How does a binder grip a surface where acidic side chains lie among tryptophans, small hydrophobic residues and exposed backbone? Covering the nonpolar parts releases water, but every polar group buried along the way needs a new partner. That is the problem posed by this site on an SMI1/KNR4 family protein from Streptomyces.

Target sequence: MTVLAEITALLGEPRFHWSDPEPWRALEAELGVRFPADYRAFVDAYGPVLVNDQLWFGHPGAQHGDLGRAIKADIEAWADVPEELAPPHPVGSAPGELLPWGSGSSGETVFFRIPATEGGDWRVGVVEHDEGTYEEHDMTFGAWMLAYLQGRDVTVCSRNFAPDGPFYRSIG

Our starting binder is a nanobody (VHH): DVQLQASGGGSVQAGGSLRLSCVASQNDFRFYMDGWYRQVPGSQRERVALIVGGNTHAAGSVEGRFTISRDNAKNSIYLQMNNLKPEDSAVYYCRAKGFLIYWGQGTQVTVSS

Co-folded model of the target and the binder:
């Protein structure tokens, strides 16, 4: 069973089924990255979407909820944050940097930690909303998302937002 | 879309105080990184204060004199400006980060010596 199938079993049937790869190619070329395949698959199935009234995901092809515009806005906003409030790695799209891809309704920012070397593993990092501390999880996107939907605390926690189980609302 | 309305500017003598307000027209659960910025004609817009989650920061030029705060119930952020100086004269803009970065229309602050 694919990780997307496990996610679908918890979150419900996806509404979108994006199939045109060009928005991804254009965004990846602009940023100089290649997004993890499991992240692209989830975003193609569900995005743009608000999961559990808590986690926001864009899609690179969407007019409302454009992932590329959201990423660039997050990079710009984090660049203006003074060092004492900033995460321990630069926010951006270069190797070793924190690439923002989502945000929480309580004020969390969710990142990929881009590996410093080619072929390394992409990890999930979160700046949490209370103290503004950064936590990095040694997880793929799919593993992180599944844990979140299962109610595990992966710096964001669904239990207070989705006490009766996961749900989503399409953006736009 | 989010629309931000800034208000509370005006003219004041040096040493005086003003309180700026910025109200968002819509609830947006993604508002987290908010700030006040200012601009004088011919200069770039500069950061005055930020609030990031529960933490605040003020630029060195206004530290100890300006305080940013947020009232989530009213979808508002504020800038309390004390001990104003002529060099604080500028148009003040509020900023909020939701899906994108949103700016208010600005409110003029004029401090006479």
């Amino acid at each position: 069973m694919t990780v997307l199938a496990e996610i679908t079993a918890l979150l419900g049937e996806p509404r979108f089924h994006w199939s045109d790869p060009e928005p991804w190619r254009a965004l990846e070329a602009e940023l100089g990255v290649r997004f993890p395949a499991d992240y692209r698959a989830f975003v193609d199935a569900y995005g743009p979407v608000l999961v559990n009234d808590q986690l926001w995901f864009g899609h690179p092809g969407a007019q409302h909820g454009d992932l590329g515009r959201a990423i660039k806005a997050d990079i710009e906003a984090w660049a203006d944050v003074p060092e004492e409030l900033a995460p321990p790695h630069p926010v951006g799209s270069a190797p070793g940097e924190l690439l923002p891809w989502g945000s929480g309704s309580s004020g969390e920012t969710v990142f990929f930690r881009i590996p410093a070397t080619e072929g390394g593993d992409w990890r999930v990092g979160v700046v949490e909303h209370d103290e503004g501390t950064y936590e990095e999880h040694d997880m793929t996107f799919g593993a992180w998302m599944l844990a979140y939907l299962q109610g595990r605390d992966v710096t964001v926690c669904s239990r207070n937002f989705a006490p009766d189980g996961p749900f989503y609302r399409s953006i736009g | 879309d989010v629309q931000l309305q800034a208000s509370g500017g005006g003219s004041v003598q040096a040493g005086g105080s003003l309180r700026l307000s910025c109200v968002a027209s819509q609830n947006d659960f993604r508002f987290y990184m908010d700030g006040w910025y200012r601009q004088v004609p011919g200069s770039q817009r500069e950061r005055v204060a930020l609030i990031v989650g529960g933490n605040t920061h003020a630029a060195g030029s206004v530290e100890g004199r300006f305080t940013i705060s947020r009232d989530n119930a009213k979808n508002s952020i504020y800038l309390q400006m004390n001990n104003l100086k002529p060099e604080d004269s500028a148009v003040y803009y509020c900023r909020a980060k939701g899906f994108l970065i949103y700016w208010g229309q600005g409110t003029q602050v004029t401090v006479s010596s």

Nothing here is measured: both structures and outcomes come from computational prediction. Residues are numbered sequentially along each chain, not by an antibody scheme. Mutations are always in the binder, and each candidate is compared with the parent sequence, the best design up to that point.

## Candidate 1: Exchanging leucine and phenylalanine

F29 in CDR1 grazes target W56, and L50 in CDR2 grazes target D80, V81 and P82. Are F29→L and L50→F tolerated without loss of affinity?

Prediction: No, much affinity is lost. The complex has no reliable pose, so contacts cannot tell us which mutation is responsible.

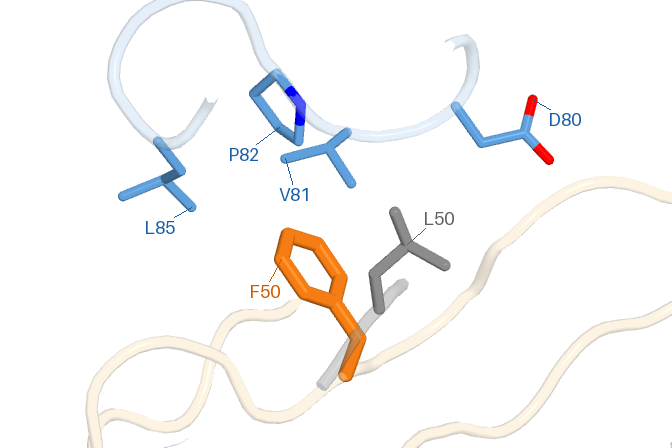
L50→F is shown with the old side chain in gray, the new in orange, and target D80, V81, P82 and L85 in blue. These views use one predicted model apiece and draw its polar contacts as dashes; the text follows the consensus of the predictions, so the two can differ.

## Candidate 2: Neutral polar side chains

K97 in CDR3 lies against target A73 and A77 and forms a salt bridge with target D74, while F29 brushes target W56. Do F29→T and K97→N cost us anything in binding?

Prediction: Yes, a great deal of binding is lost. No dependable pose emerges. Leaving target D74 without a positive partner is a plausible cause, though F29→T may contribute.

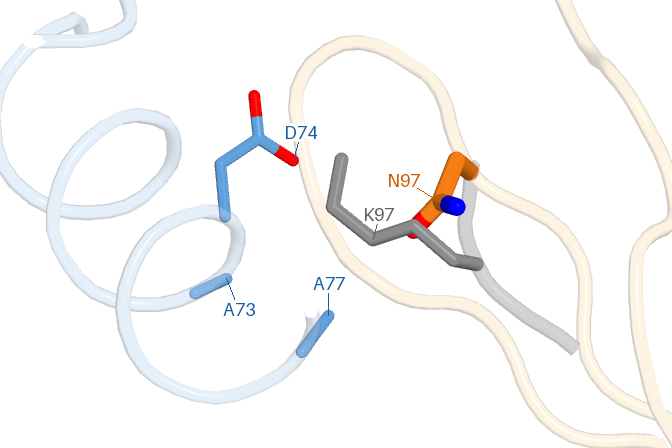
K97→N is shown beside target A73, D74 and A77.

## Candidate 3: Serine and proline in CDR1

Y32 rests on target G107 and H129, and F29 grazes target W56. Say we engineer F29→S and Y32→P into the binder. Gain, loss, or no real change?

Prediction: A large loss. S29 finds no stable contact, and P32 keeps only target G107. New contacts from V52 to target W78, and from the G54 backbone to target H129 and D130, apparently do not compensate. Proline may reach too little of the site or distort the loop.

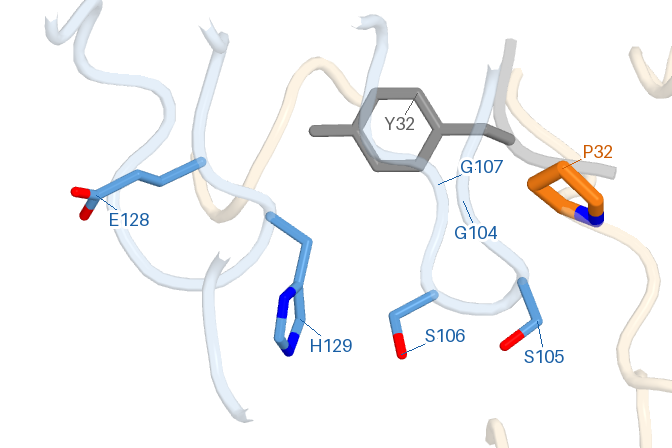
Y32→P is shown near target S105, S106, G107 and H129.

## Candidate 4: Relocating aromatic rings

Y32 meets target G107 and H129, F99 lies on target W56, and L100 on target R69. Are Y32→P, F99→G and L100→Y tolerated without loss of affinity?

Prediction: No, affinity falls sharply. Y100 contacts target R69 and A70 and hydrogen-bonds to the backbone of target D66. However, G99 gives up target W56, and P32 again holds only target G107. Removing two rings probably outweighs the additions.

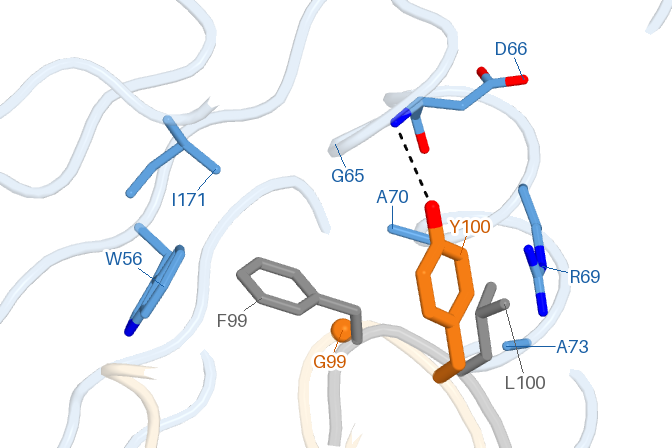
L100→Y and F99→G are shown with target W56, D66, R69 and A70.

## Candidate 5: Glutamine and isoleucine

R30 only skims target W56, whereas F99 sits against it. Do R30→Q and F99→I cost us anything in binding?

Prediction: No, the design gains binding and becomes the parent sequence. Q30 makes a backbone-to-backbone hydrogen bond with target S105, and I99 keeps target W56. F29 also gains target G104, and binder L50 gains target V81. Because the new bond uses main-chain atoms, the benefit may lie in how the loops settle, and either mutation could cause that.

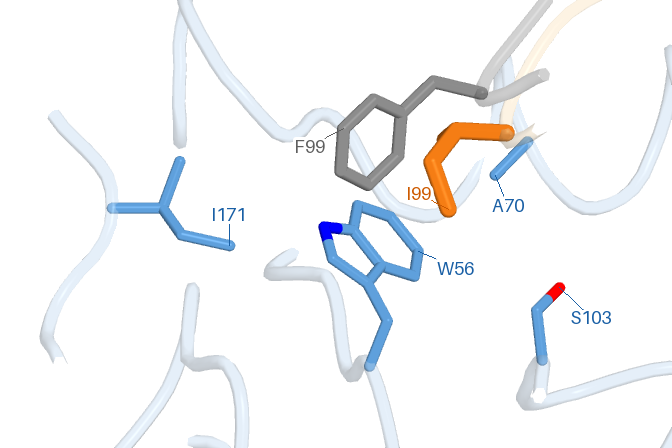
F99→I is shown with target W56, A70 and S103.

## Candidate 6: Adding carboxylates

Y32 now contacts target W78, G107 and H129 and hydrogen-bonds to target T109. G54 lightly touches target H129 and D130. Say we introduce Y32→E and G54→D. Gain, loss, or no real change?

Prediction: A large loss. There is no trustworthy pose, but charge repulsion is a reasonable inference, since the site already carries target D74, E108, D130 and E131.

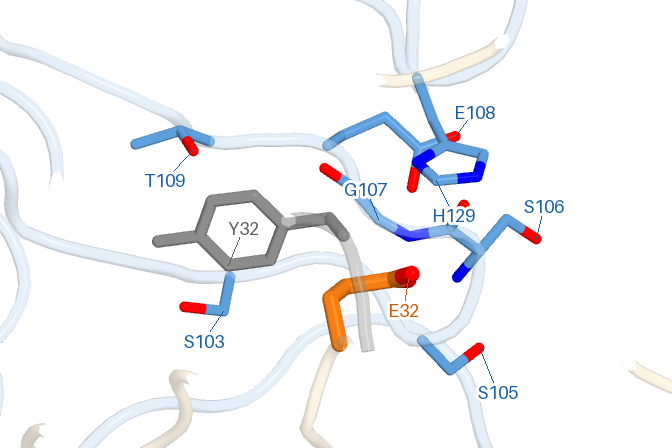
Y32→E, with the variant laid onto the parent sequence's pose, is shown near target G107, E108, T109 and H129.

## Candidate 7: Alanine and valine

F29 now lies against target W56, S103, G104 and S105, while G53 skims target H129 and D130. Are F29→A and G53→V tolerated without loss of affinity?

Prediction: No, the loss is large. The binder cannot be placed with confidence, so the cause stays open. Alanine may give up useful packing, or the branched valine may fit the CDR2 turn poorly.

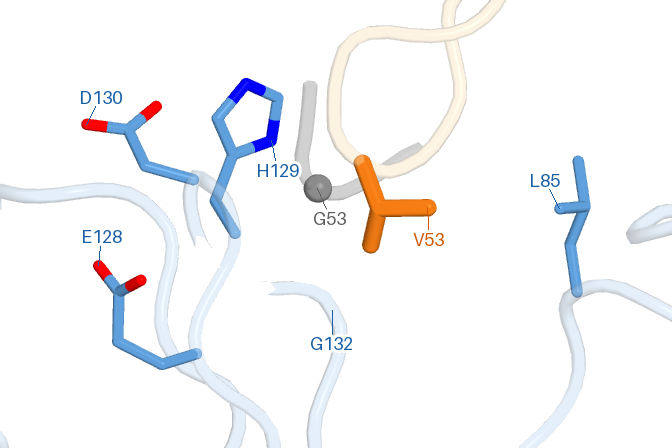
G53→V is shown with target L85, H129, D130 and G132.

## Candidate 8: Proline and histidine

Y32 engages target W78, G107, T109 and H129, and G53 just reaches target H129 and D130. Do Y32→P and G53→H cost us anything in binding?

Prediction: Yes, binding drops steeply. No reliable pose is available. Three candidates containing Y32→P have now fared badly, which casts suspicion on proline, although none tests it alone.

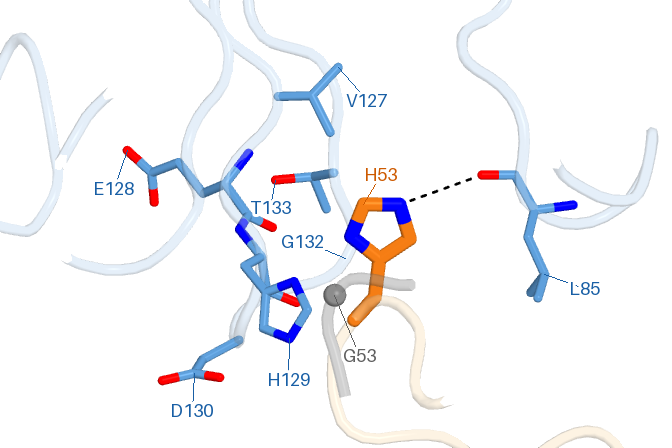
G53→H is shown with target V127, H129, D130 and G132.

## Candidate 9: The CDR2 turn and position 100

G53 and G54 graze target H129 and D130. N55 contacts target L85 and hydrogen-bonds to the backbone of target E131, and L100 rests on target R69. Say we engineer in G53→H, G54→S, N55→K and L100→Y. Gain, loss, or no real change?

Prediction: Gain, and all four mutations enter the parent sequence. H53 lies against target H129 and G132 and hydrogen-bonds to the backbone of target G107, while Y32 lets go of target H129. S54 brushes target D130 and E131. K55 keeps target L85 but loses the hydrogen bond. Y100 covers target R69 and A70 and bonds to the backbone of target D66.

The polar rings may help by combining packing with hydrogen bonding, and lysine may suit the acidic surroundings. Notice that G53→H and L100→Y each appear earlier beside Y32→P: a poor combination does not condemn every member.

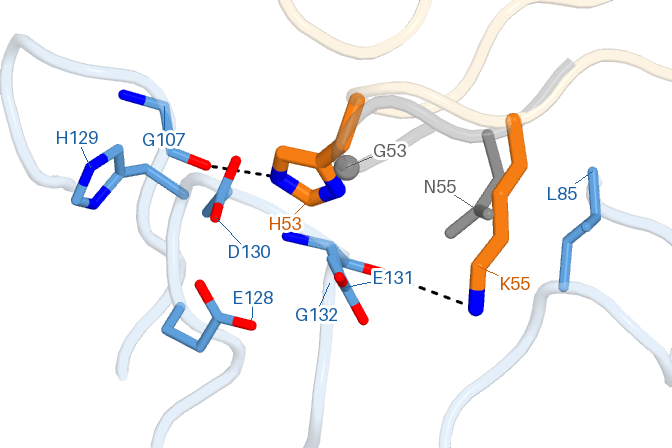
G53→H and N55→K are shown with target L85, G107, H129, E131 and G132.

## Candidate 10: Rearranging charges

Y32 contacts target G107 and hydrogen-bonds to target T109, and D34 has no persistent target contact. K97 lies on target A73 and A77 and pairs with target D74. Are Y32→K, D34→L and K97→L tolerated without loss of affinity?

Prediction: Yes, and affinity even improves, making this the parent sequence. K32 takes over the salt bridge to target D74, hydrogen-bonds to target S103 and keeps target G107. L97 covers target A73 and A77. H53 gains target V127 and moves its hydrogen bond to the backbone of target H129.

Compare K97→N, which removes the lysine without supplying another. Here the acid keeps a partner and the alanines get a nonpolar neighbor, which probably helps. L34 makes no lasting target contact, so its contribution is unknown.

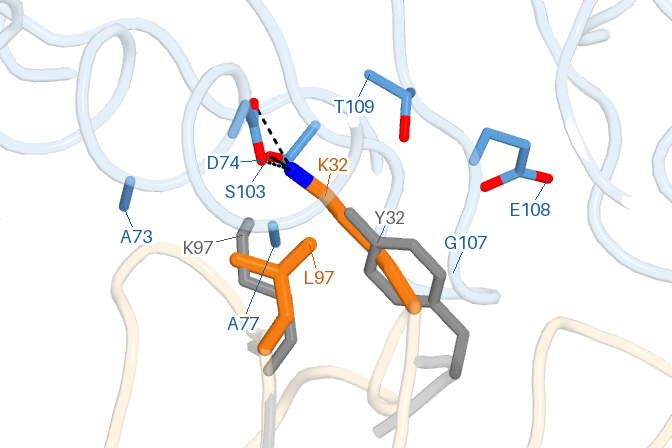
Y32→K and K97→L are shown with target A73, D74, A77 and S103.

## Candidate 11: Ring for ring

F29 contacts target L50, W56 and S103 through S105, and H57 rests on target P82. Do F29→Y and H57→F cost us anything in binding?

Prediction: No cost; binding holds about level, and the parent sequence stays. Y29 keeps only target L50 and S105. F57 retains target P82, though R47 loses it. The target proline seems content with either ring.

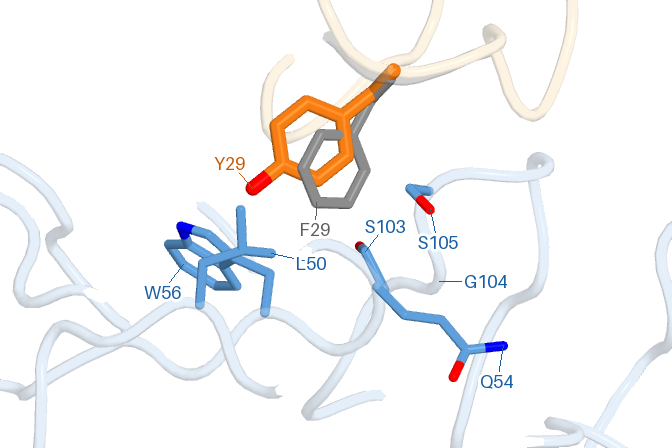
F29→Y is shown with target L50, W56 and S105.

## Candidate 12: Mutations in all three loops

D28 grazes target S105 and R169, and Q30 bonds to the backbone of target S105 and touches target S106. H53 contacts target V127, H129 and G132, bonding to the target H129 backbone, while I101 lies on target A73 and E76. Say we make D28→I, Q30→S, H53→F and I101→L. Gain, loss, or no real change?

Prediction: No real change, so none is carried forward. F53 loses the hydrogen bond but spreads onto target W78, D130 and E131. S30 touches target S105 without the backbone bond, I28 has no stable contact, and L101 keeps the same partners. F29 loses target L50, W56 and S103. Gains in CDR2 may offset losses in CDR1.

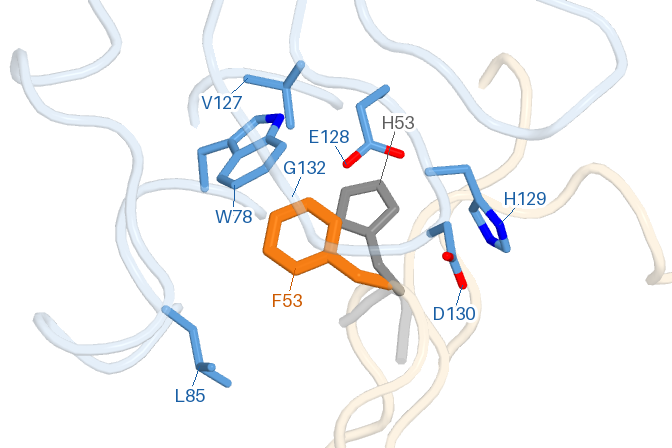
H53→F is shown with target W78, V127, H129, D130 and G132.

## Candidate 13: Proline and glycine in CDR1

F29 spans target L50, W56 and S103 through S105. K32 pairs with target D74 and contacts target S103 and G107. Are F29→P and K32→G tolerated without loss of affinity?

Prediction: No, affinity is lost. P29 holds only target S105, and G32 scarcely reaches target G107. Losing the lysine's salt bridge and hydrogen bond is a likely cause, though both mutations could also reshape the loop.

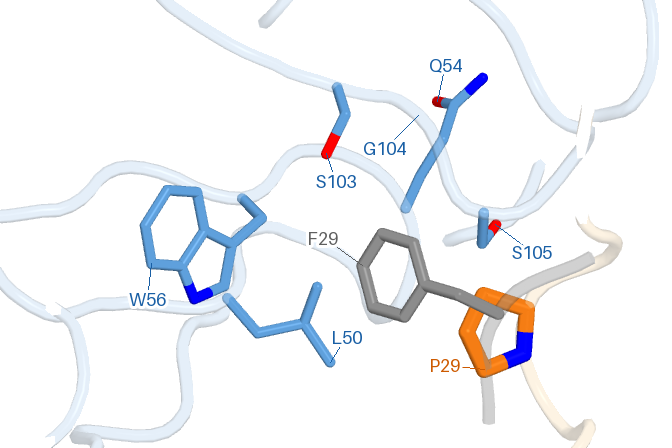
F29→P is shown with target L50, W56, G104 and S105.

## Candidate 14: Histidine and methionine

F29 again starts against target L50, W56 and S103 through S105, with H57 on target P82. Do F29→H and H57→M cost us anything in binding?

Prediction: No appreciable cost, and we keep the parent sequence. H29 contacts only target S105. M57 reaches target P82 and L85, while R47 loses target P82. H29 retains as little as P29 does, which strengthens the suspicion that K32→G drives the previous loss.

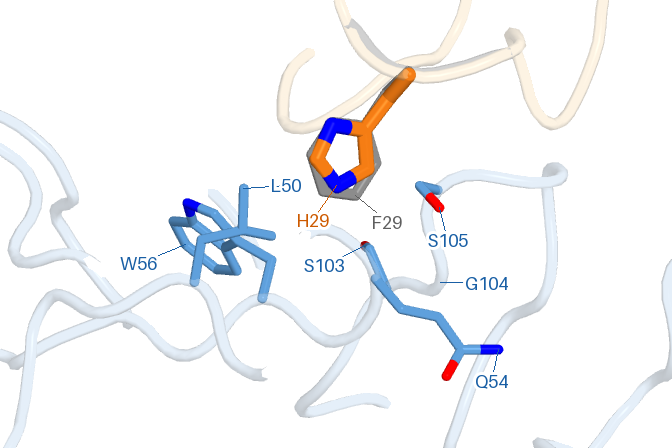
F29→H is shown with target W56, S103, G104 and S105.

## Candidate 15: Leucine and histidine

F29 covers the same patch around target W56 and S105. Y100 lies on target R69 and A70 and bonds to the backbone of target D66. Say we engineer in F29→L and Y100→H. Gain, loss, or no real change?

Prediction: No real change, and the parent sequence stands. L29 keeps target W56 and S105, and H100 keeps only target R69. K32 adds target E108 and T109, while H53 loses its hydrogen bond. The tyrosine's bond therefore looks dispensable here. Tolerance of F29→L also points toward L50→F as the trouble in the first candidate, although the surrounding sequence differs.

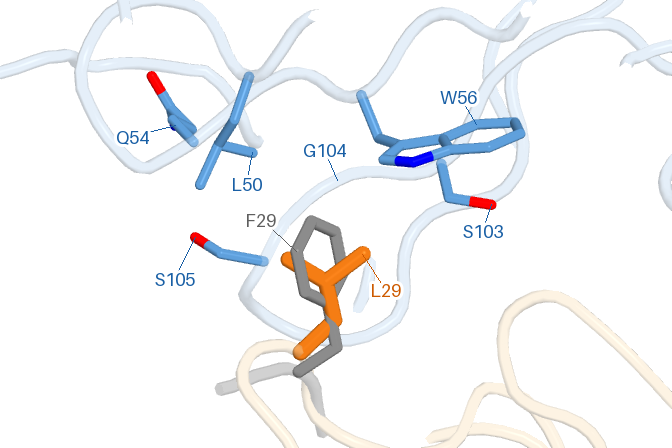
F29→L is shown with target L50, W56, S103 and S105.

## What the predictions favor

The best design is candidate 10, predicted to bind far better than the starting nanobody. It carries R30→Q, Y32→K, D34→L, G53→H, G54→S, N55→K, K97→L, F99→I and L100→Y.

Its sequence is: DVQLQASGGGSVQAGGSLRLSCVASQNDFQFKMLGWYRQVPGSQRERVALIVHSKTHAAGSVEGRFTISRDNAKNSIYLQMNNLKPEDSAVYYCRALGIYIYWGQGTQVTVSS

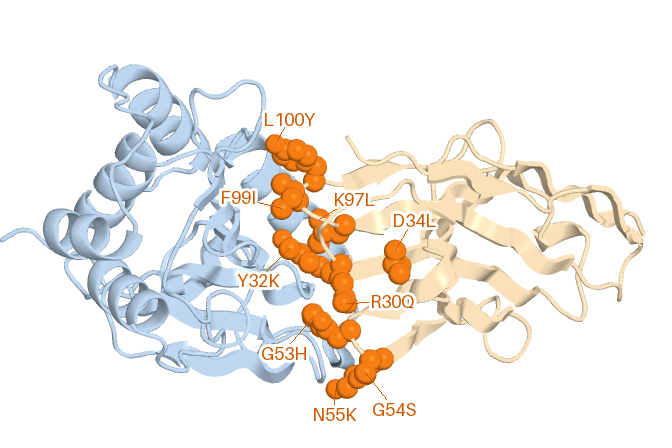
The final complex shows the target in pale blue and the binder in pale orange, with side chains that differ from the start as orange spheres.

What, then, does this target want? The predictions favor positive partners for its helical acids: lysine for target D74, supplied from position 32 in the best design, and R47, assisted by a hydrogen bond from Y37, for target D80. Around these they favor nonpolar packing, with L97 on target A73 and A77, I99 on target W56, and isoleucine or leucine at 101. Binder M33, L50 and V52 together cover target W78, V81 and L85. For M33, Y37, R47 and V52, which are never mutated, the evidence is modelled contact alone.

At the target's loops, the predictions favor a ring at binder position 53 and backbone hydrogen bonds from positions 30 and 54. There is latitude elsewhere: position 100 accepts tyrosine or histidine, 57 a ring or methionine, and 29 a ring or leucine.

Because the mutations come in groups, the warnings are inferences too. The predictions disfavor designs with proline or glycine at 32, added acids at 32 and 54, small residues at 29 or 99, phenylalanine at 50 or valine at 53, and designs that leave target D74 without a positive partner.